Tuning a minibinder against a Bacteroidota glyoxalase

A glutamate that directly follows a proline in a short helix is the landmark of this site on a glyoxalase from Bacteroidota. Around it lie loops carrying a mix of hydrophobic and polar side chains. The binder was a helical miniprotein of 93 residues.

Target sequence: MITGLYETHIQVSDLKKSVEFYTQVLGLTLAHYDENRPIAFLWIGEDKKAMLGLWEQAENLQKRHFAFSCDKEFILNSAACFLNDHHLKPYNFLKNKSATPMVFSWMPALAIYFDDRDGNQLELISILEGDGQPELGIITYEEWLKLKR

Starting binder: GRELLRRFRRFVRQLFRQLEDSDDYELLAEYYEELQRRYRAALEEMRESEDYDEDLEEQLRDYNLRAQRALMYYFWYYANYGDPDFSFDLDDQ

Here is the predicted structure of the unmutated complex.
Amino acid sequence: MITGLYETHIQVSDLKKSVEFYTQVLGLTLAHYDENRPIAFLWIGEDKKAMLGLWEQAENLQKRHFAFSCDKEFILNSAACFLNDHHLKPYNFLKNKSATPMVFSWMPALAIYFDDRDGNQLELISILEGDGQPELGIITYEEWLKLKR
Amino acid sequence: GRELLRRFRRFVRQLFRQLEDSDDYELLAEYYEELQRRYRAALEEMRESEDYDEDLEEQLRDYNLRAQRALMYYFWYYANYGDPDFSFDLDDQ
């Protein structure tokens, strides 16, 4: 019986720089580094329950999307500033001018996006309390609090 | 109530025609936000009308959900593959 996602991997152009980014900026923990293949594996979170693989490619990188589970209060109050301070560009799903985190009302979940050095689309996401309300669509957190039942 | 539902359906059809005829998929966020604004306005007006009918509200909600799903598919497709080569007929469901 499947209990979770254990591992996925993405392509990066410079393995050493990407390991530095994912460990130093995003706080992942290096589990394995092999410069000859070249690959790296990083633990996601504590207790060694999930991994992100980094696969170095010289050209024609295939960009991917995935999401990290993240604390709701960090997404709401800190993520945009944190990302800006590290010279990353936060954006929301709609890519509108506000760039505020948005709620996928059907989950429901709060999310914000940014890209890594190679254009892989990263997402910070937190599940919200309560039942999903698909008819509300994708809205701001302020709108979610106002419109949710 | 029934006229509000008809107006909303007409608006949505016009919105999708505009998007699909223009091929201006860079504006998907604007189309999505306009859909949300019009749905909420229609819903509020319907709930306050003298001829309020729960079945009509459900039909409004279901049509809005179909429209939102179609726009979400456009968002996903455009982000991954570029310009769509398909269209939706929301009244065909």

All structures and effects on binding here were computed with a model, and none was measured. The binder faced the target with its second and third helices. Each mutant was made from, and compared with, the best design up to that point, which I call the parent sequence.

1. L65I changed a leucine in the binder's third helix that rested on the target's Pro134. For this mutant, predicted binding improved, and the edit was carried forward. Ile65 touched both Pro134 and Glu135 of the target, so branching closer to the backbone probably suited this surface. Elsewhere, the binder's Arg47 no longer sat near the like-charged target Arg149, which may have helped, while binder Met72 lost touch with target Phe93.

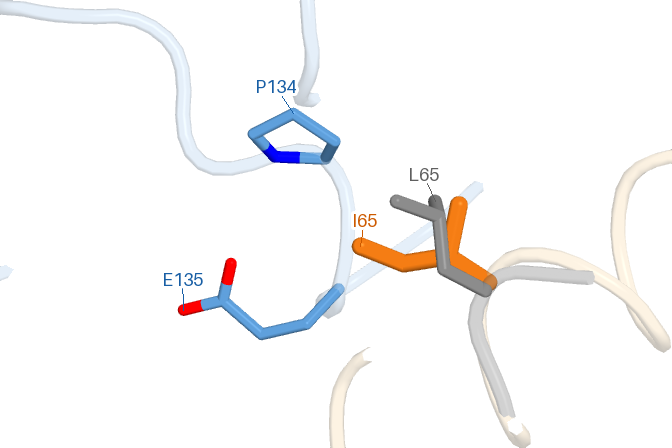
L65I beside the target's Pro134 and Glu135, with the old side chain in gray, the new one in orange and target residues in blue. Dashes in these pictures mark polar contacts in a single prediction; some don't hold up in repeat predictions, and the text doesn't count them.

2. N64Y and I65A came together. The binder's Asn64 had hydrogen bonded to the backbone of target Glu135, and Ile65 had lain against Pro134 and Glu135. The binder came out as likely far looser than the parent sequence, and the model could not place it with confidence. A bulky ring at 64 or lost packing at 65 could each have been responsible.

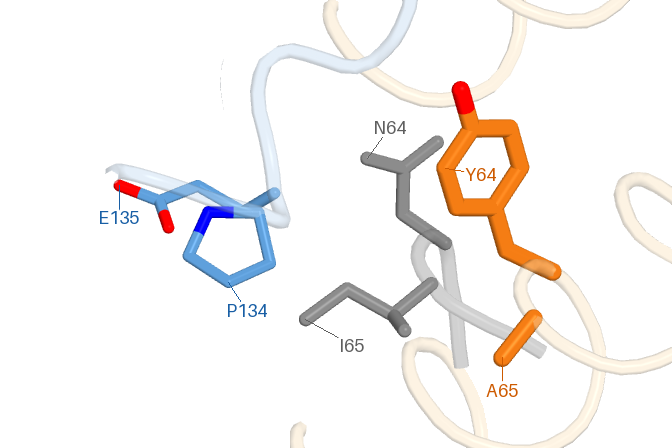
N64Y and I65A near the target's Pro134 and Glu135.

3. Y39L replaced a tyrosine in the binder's second helix that only grazed target Glu135. The edit was expected to weaken the complex greatly, and no reliable binding arrangement emerged. So faint a contact does not explain that result, though the ring may have supported the binder's own helix packing.

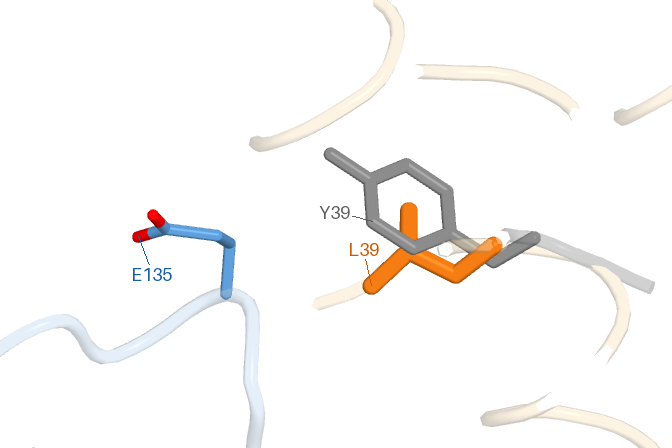
Y39L near the target's Glu135.

4. I65F put an aromatic ring where the binder's isoleucine met target Pro134 and Glu135. The way I read the prediction, this was a large loss for binding. The mutant had no trustworthy docked structure, but I suspect the ring was too big for a spot that had accepted leucine and isoleucine.

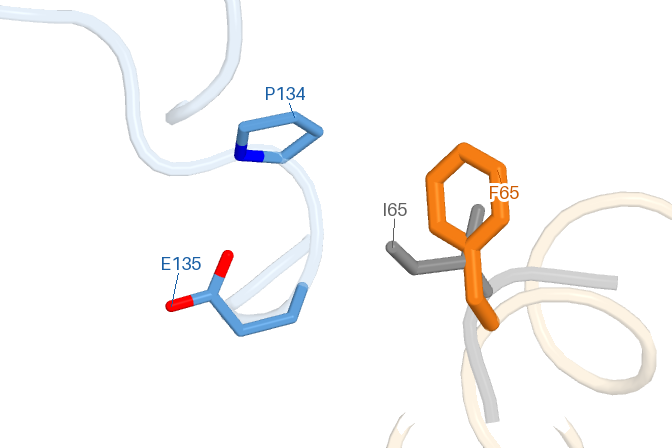
I65F beside the target's Pro134 and Glu135.

5. R40Q and R61F removed two binder arginines. In the parent sequence, Arg40 formed a salt bridge with target Glu143 and leaned on Leu147, while Arg61 lay along target Glu135. Modelled binding deteriorated sharply, leaving the binder's placement uncertain. Taking positive charge away from two target glutamates was a plausible cause, although the pair could not show what each edit cost.

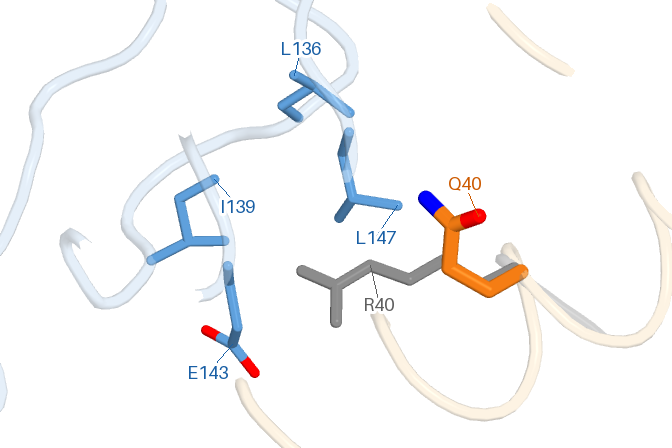
R40Q, laid onto the earlier design's pose, with the target's Leu136, Ile139, Glu143 and Leu147.

6. I65G removed the binder side chain that covered target Pro134 and Glu135. The prediction was for a much looser binder than the parent sequence, with no settled position on the target. Glycine offers almost nothing to pack with and tends to destabilize helices, and either effect could have mattered.

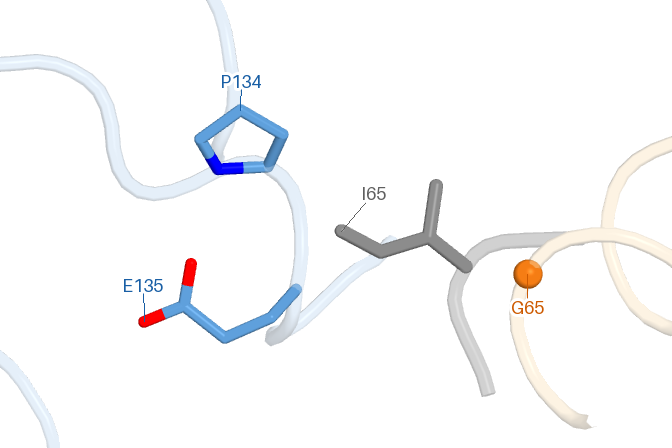
I65G beside the target's Pro134 and Glu135.

7. E33L and Y39K both fell in the binder's second helix, where Glu33 hydrogen bonded to target Asn96 and Tyr39 brushed Glu135. Together they were expected to leave the complex far weaker, and the model found no convincing fit. Leucine cannot make that side-chain hydrogen bond, but losing Tyr39 had already been costly in mutant 3, so the blame could not be assigned.

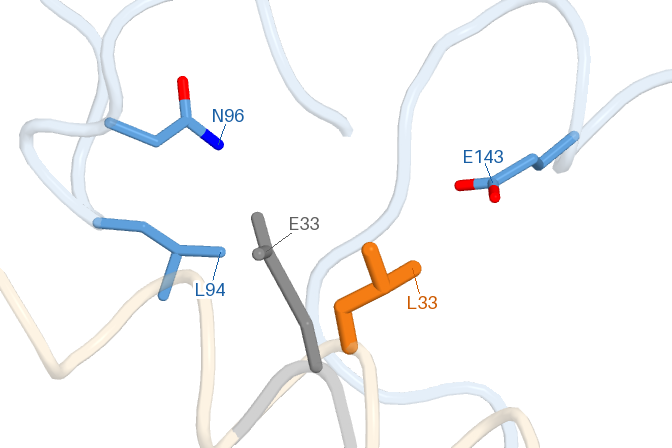
E33L, laid onto the earlier design's pose, with the target's Leu94, Asn96 and Glu143.

8. R61L changed only the binder arginine that lay along target Glu135. As I see it, the computed result was a heavy loss for binding, without a dependable structure to inspect. With Arg40 intact, this showed that an edit at 61 could be damaging by itself. Leucine, like the earlier phenylalanine, probably made a poor neighbour for a carboxylate compared with a long, positive side chain.

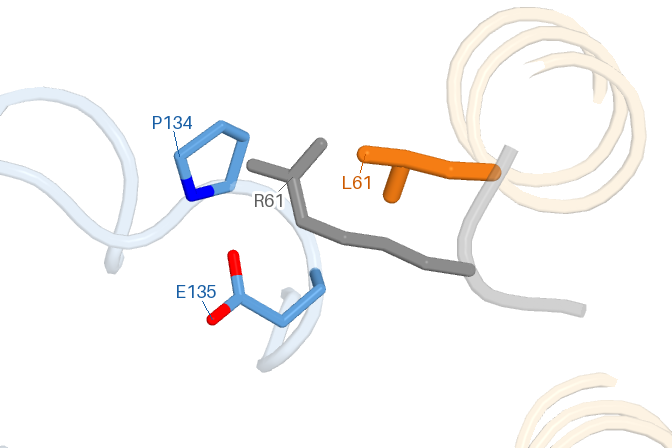
R61L near the target's Pro134 and Glu135.

9. R38L and N64I were paired. The binder's Arg38 had no persistent contact with the target, and Asn64 hydrogen bonded to the backbone of target Glu135. Predicted binding improved, and both edits entered the parent sequence. Ile64 now packed against Glu135, while Leu38 made no lasting contact either. The binder's Gln36 and Gln68 lost hydrogen bonds to the backbone of target Ile138 and Gly137, respectively. The new packing may have outweighed the lost bonds, but an indirect contribution from Leu38 could not be excluded.

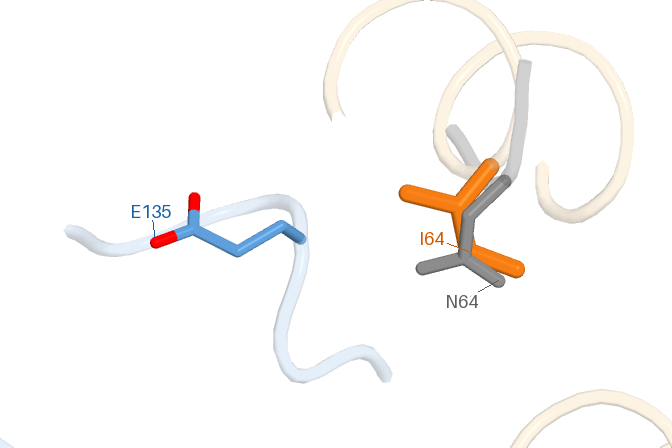
N64I beside the target's Glu135.

10. Q36K replaced a binder glutamine that by then hydrogen bonded to the backbone of target Leu136. The mutant was predicted to be about on par with the parent sequence and was not kept. Lys36 bonded to the target's Ile138 backbone and packed against Ile139. Binder Gln68 gained bonds to the backbone of target Pro134 and Gly137, while binder Glu33 lost its bond to Asn96. These gains and losses seemed roughly to cancel.

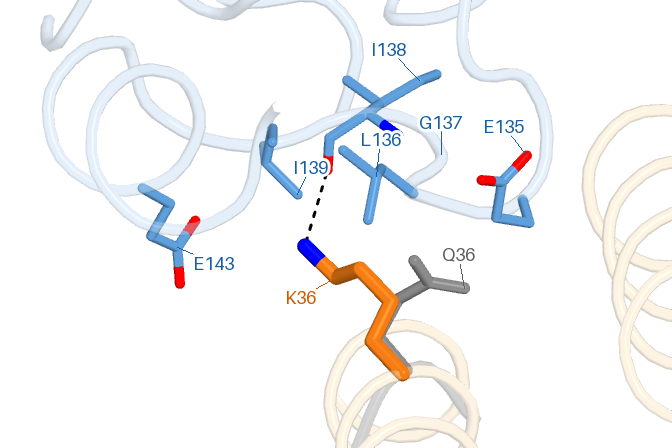
Q36K beside the target stretch from Glu135 to Ile139, with Glu143.

11. E33Q swapped an acid for its amide where the binder hydrogen bonded to target Asn96. The edit was expected to weaken the complex, and Gln33 held no regular contact with the target. Since the shape hardly changed, the charged carboxylate was probably the better partner for the asparagine.

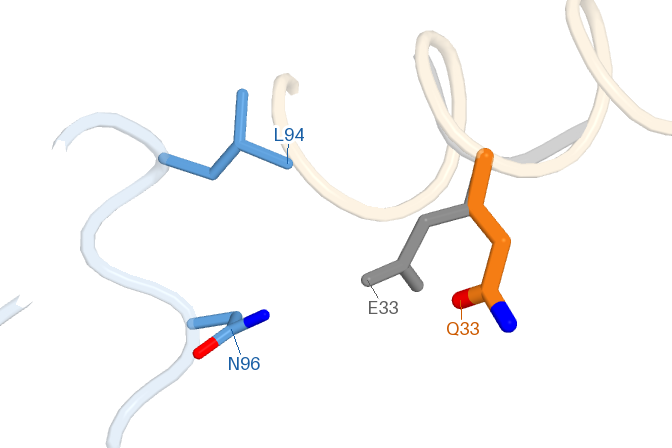
E33Q near the target's Leu94 and Asn96.

12. Q18S and I65A combined an edit in the binder's first helix, where Gln18 had no stable target contact, with one at the isoleucine on target Pro134 and Glu135. I read the prediction as a large loss for binding, and the model could not settle on a complex. Alanine at 65 was the likelier cause, given mutants 2 and 6, although it was never tested alone.

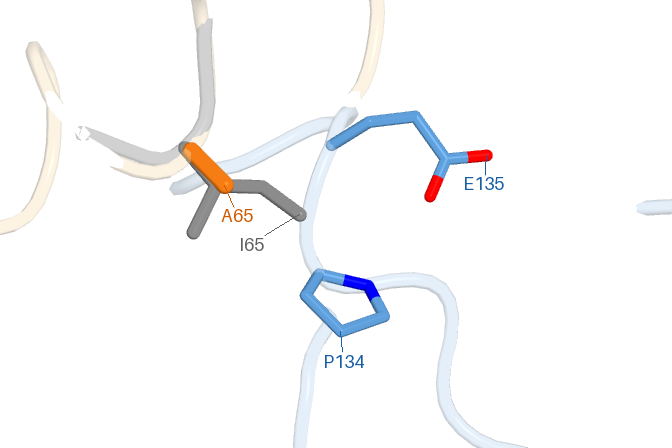
I65A beside the target's Pro134 and Glu135.

13. Q68N shortened a glutamine in the binder's third helix that hydrogen bonded to the backbone of target Glu135. For this mutant, computed binding deteriorated. Asn68 bonded to the backbone of both Pro134 and Glu135, but binder Gln36 lost its bond to target Leu136. The shorter side chain may have gained its new partner by shifting the binder at the expense of the overall fit.

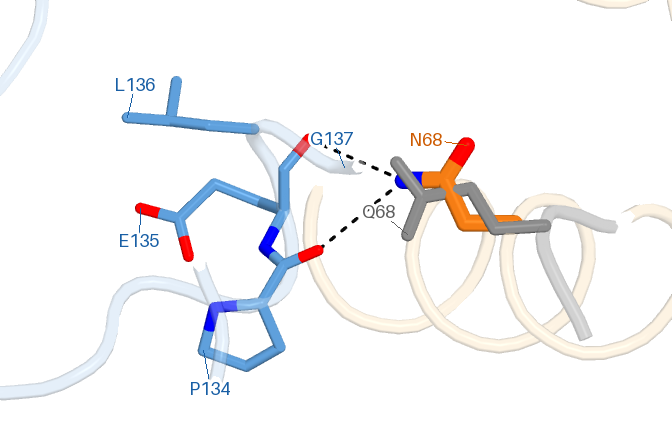
Q68N beside the target's Pro134, Glu135, Leu136 and Gly137.

14. E33F placed a ring at the binder position that hydrogen bonded to target Asn96. The binder was predicted to be far looser than the parent sequence, and its docking was unresolved. Phenylalanine probably added awkward bulk while leaving the asparagine without its polar partner.

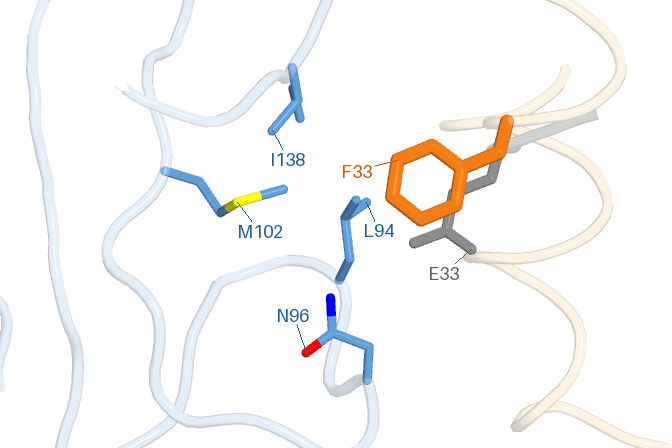
E33F among the target's Leu94, Asn96, Met102 and Ile138.

15. A79D changed an alanine in the binder's third helix that made no sustained contact with the target. The edit was expected to strengthen the complex and was carried forward. Asp79 formed a salt bridge with target Lys95. The gain probably came from reaching an available charge at the rim without giving up an existing contact.

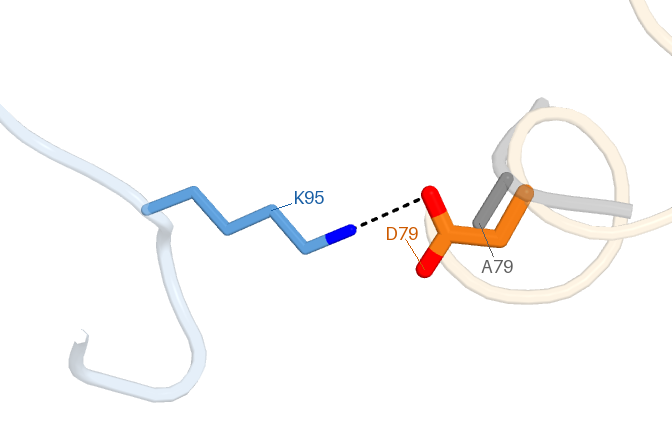
A79D beside the target's Lys95.

16. E33V put a small, branched side chain in place of the binder glutamate bonded to target Asn96. To my eye, the modelled result was a major loss for binding. Val33 made no consistent target contact, and binder Gln36 lost its bond to the Leu136 backbone. Every replacement tried at 33 had fared worse, which suggested a preference for glutamate's charge and reach. The Asn96 bond was probably not the whole story, since mutant 10 lost it at no net cost.

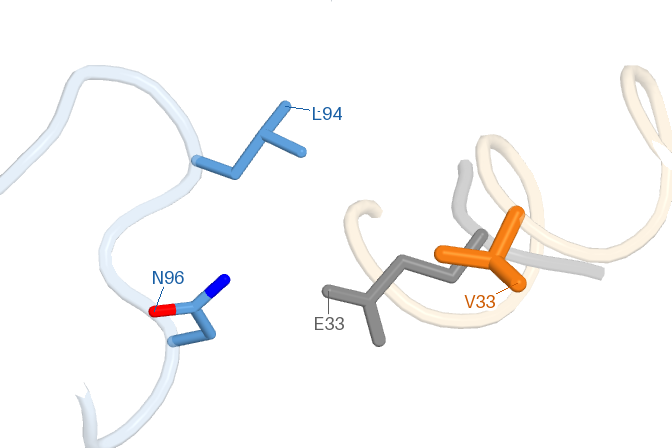
E33V near the target's Leu94 and Asn96.

The best design was mutant 15, carrying R38L, N64I, L65I and A79D. It was predicted to bind far better than the starting binder, and its interface was modelled with confidence.

Final binder: GRELLRRFRRFVRQLFRQLEDSDDYELLAEYYEELQRLYRAALEEMRESEDYDEDLEEQLRDYIIRAQRALMYYFWYYDNYGDPDFSFDLDDQ

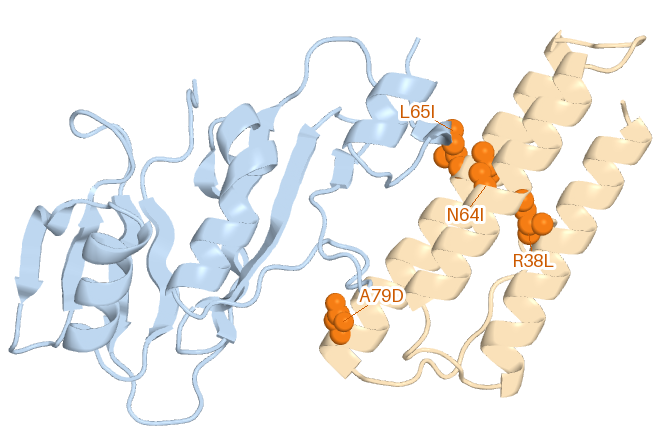
The whole final complex, with the target in pale blue, the binder in pale orange and side chains that differ from the start as orange spheres.

For this target, the predictions favored medium aliphatic side chains against Pro134 and Glu135: isoleucine at binder position 65 and, with the caveat that it arrived alongside Leu38, at 64. They also favored keeping the binder's Tyr39 and Arg61 beside Glu135, the latter forming a salt bridge in the final model. Glutamine suited position 68 for reaching the target backbone, while 36 accepted glutamine or lysine.

Further out, the favored pairings were binder Glu33 with target Asn96, Asp79 with Lys95 and, less certainly, Arg40 with Glu143. The binder's Ala29, Tyr32, Met72 and Phe75 covered the target's hydrophobic Phe93, Leu94, Trp106 and Ile138, but were never varied. The predictions argued against tiny or aromatic residues at 65, hydrophobic ones at 61, a neutral replacement at 33, a shorter amide at 68, and giving up the tyrosine at 39.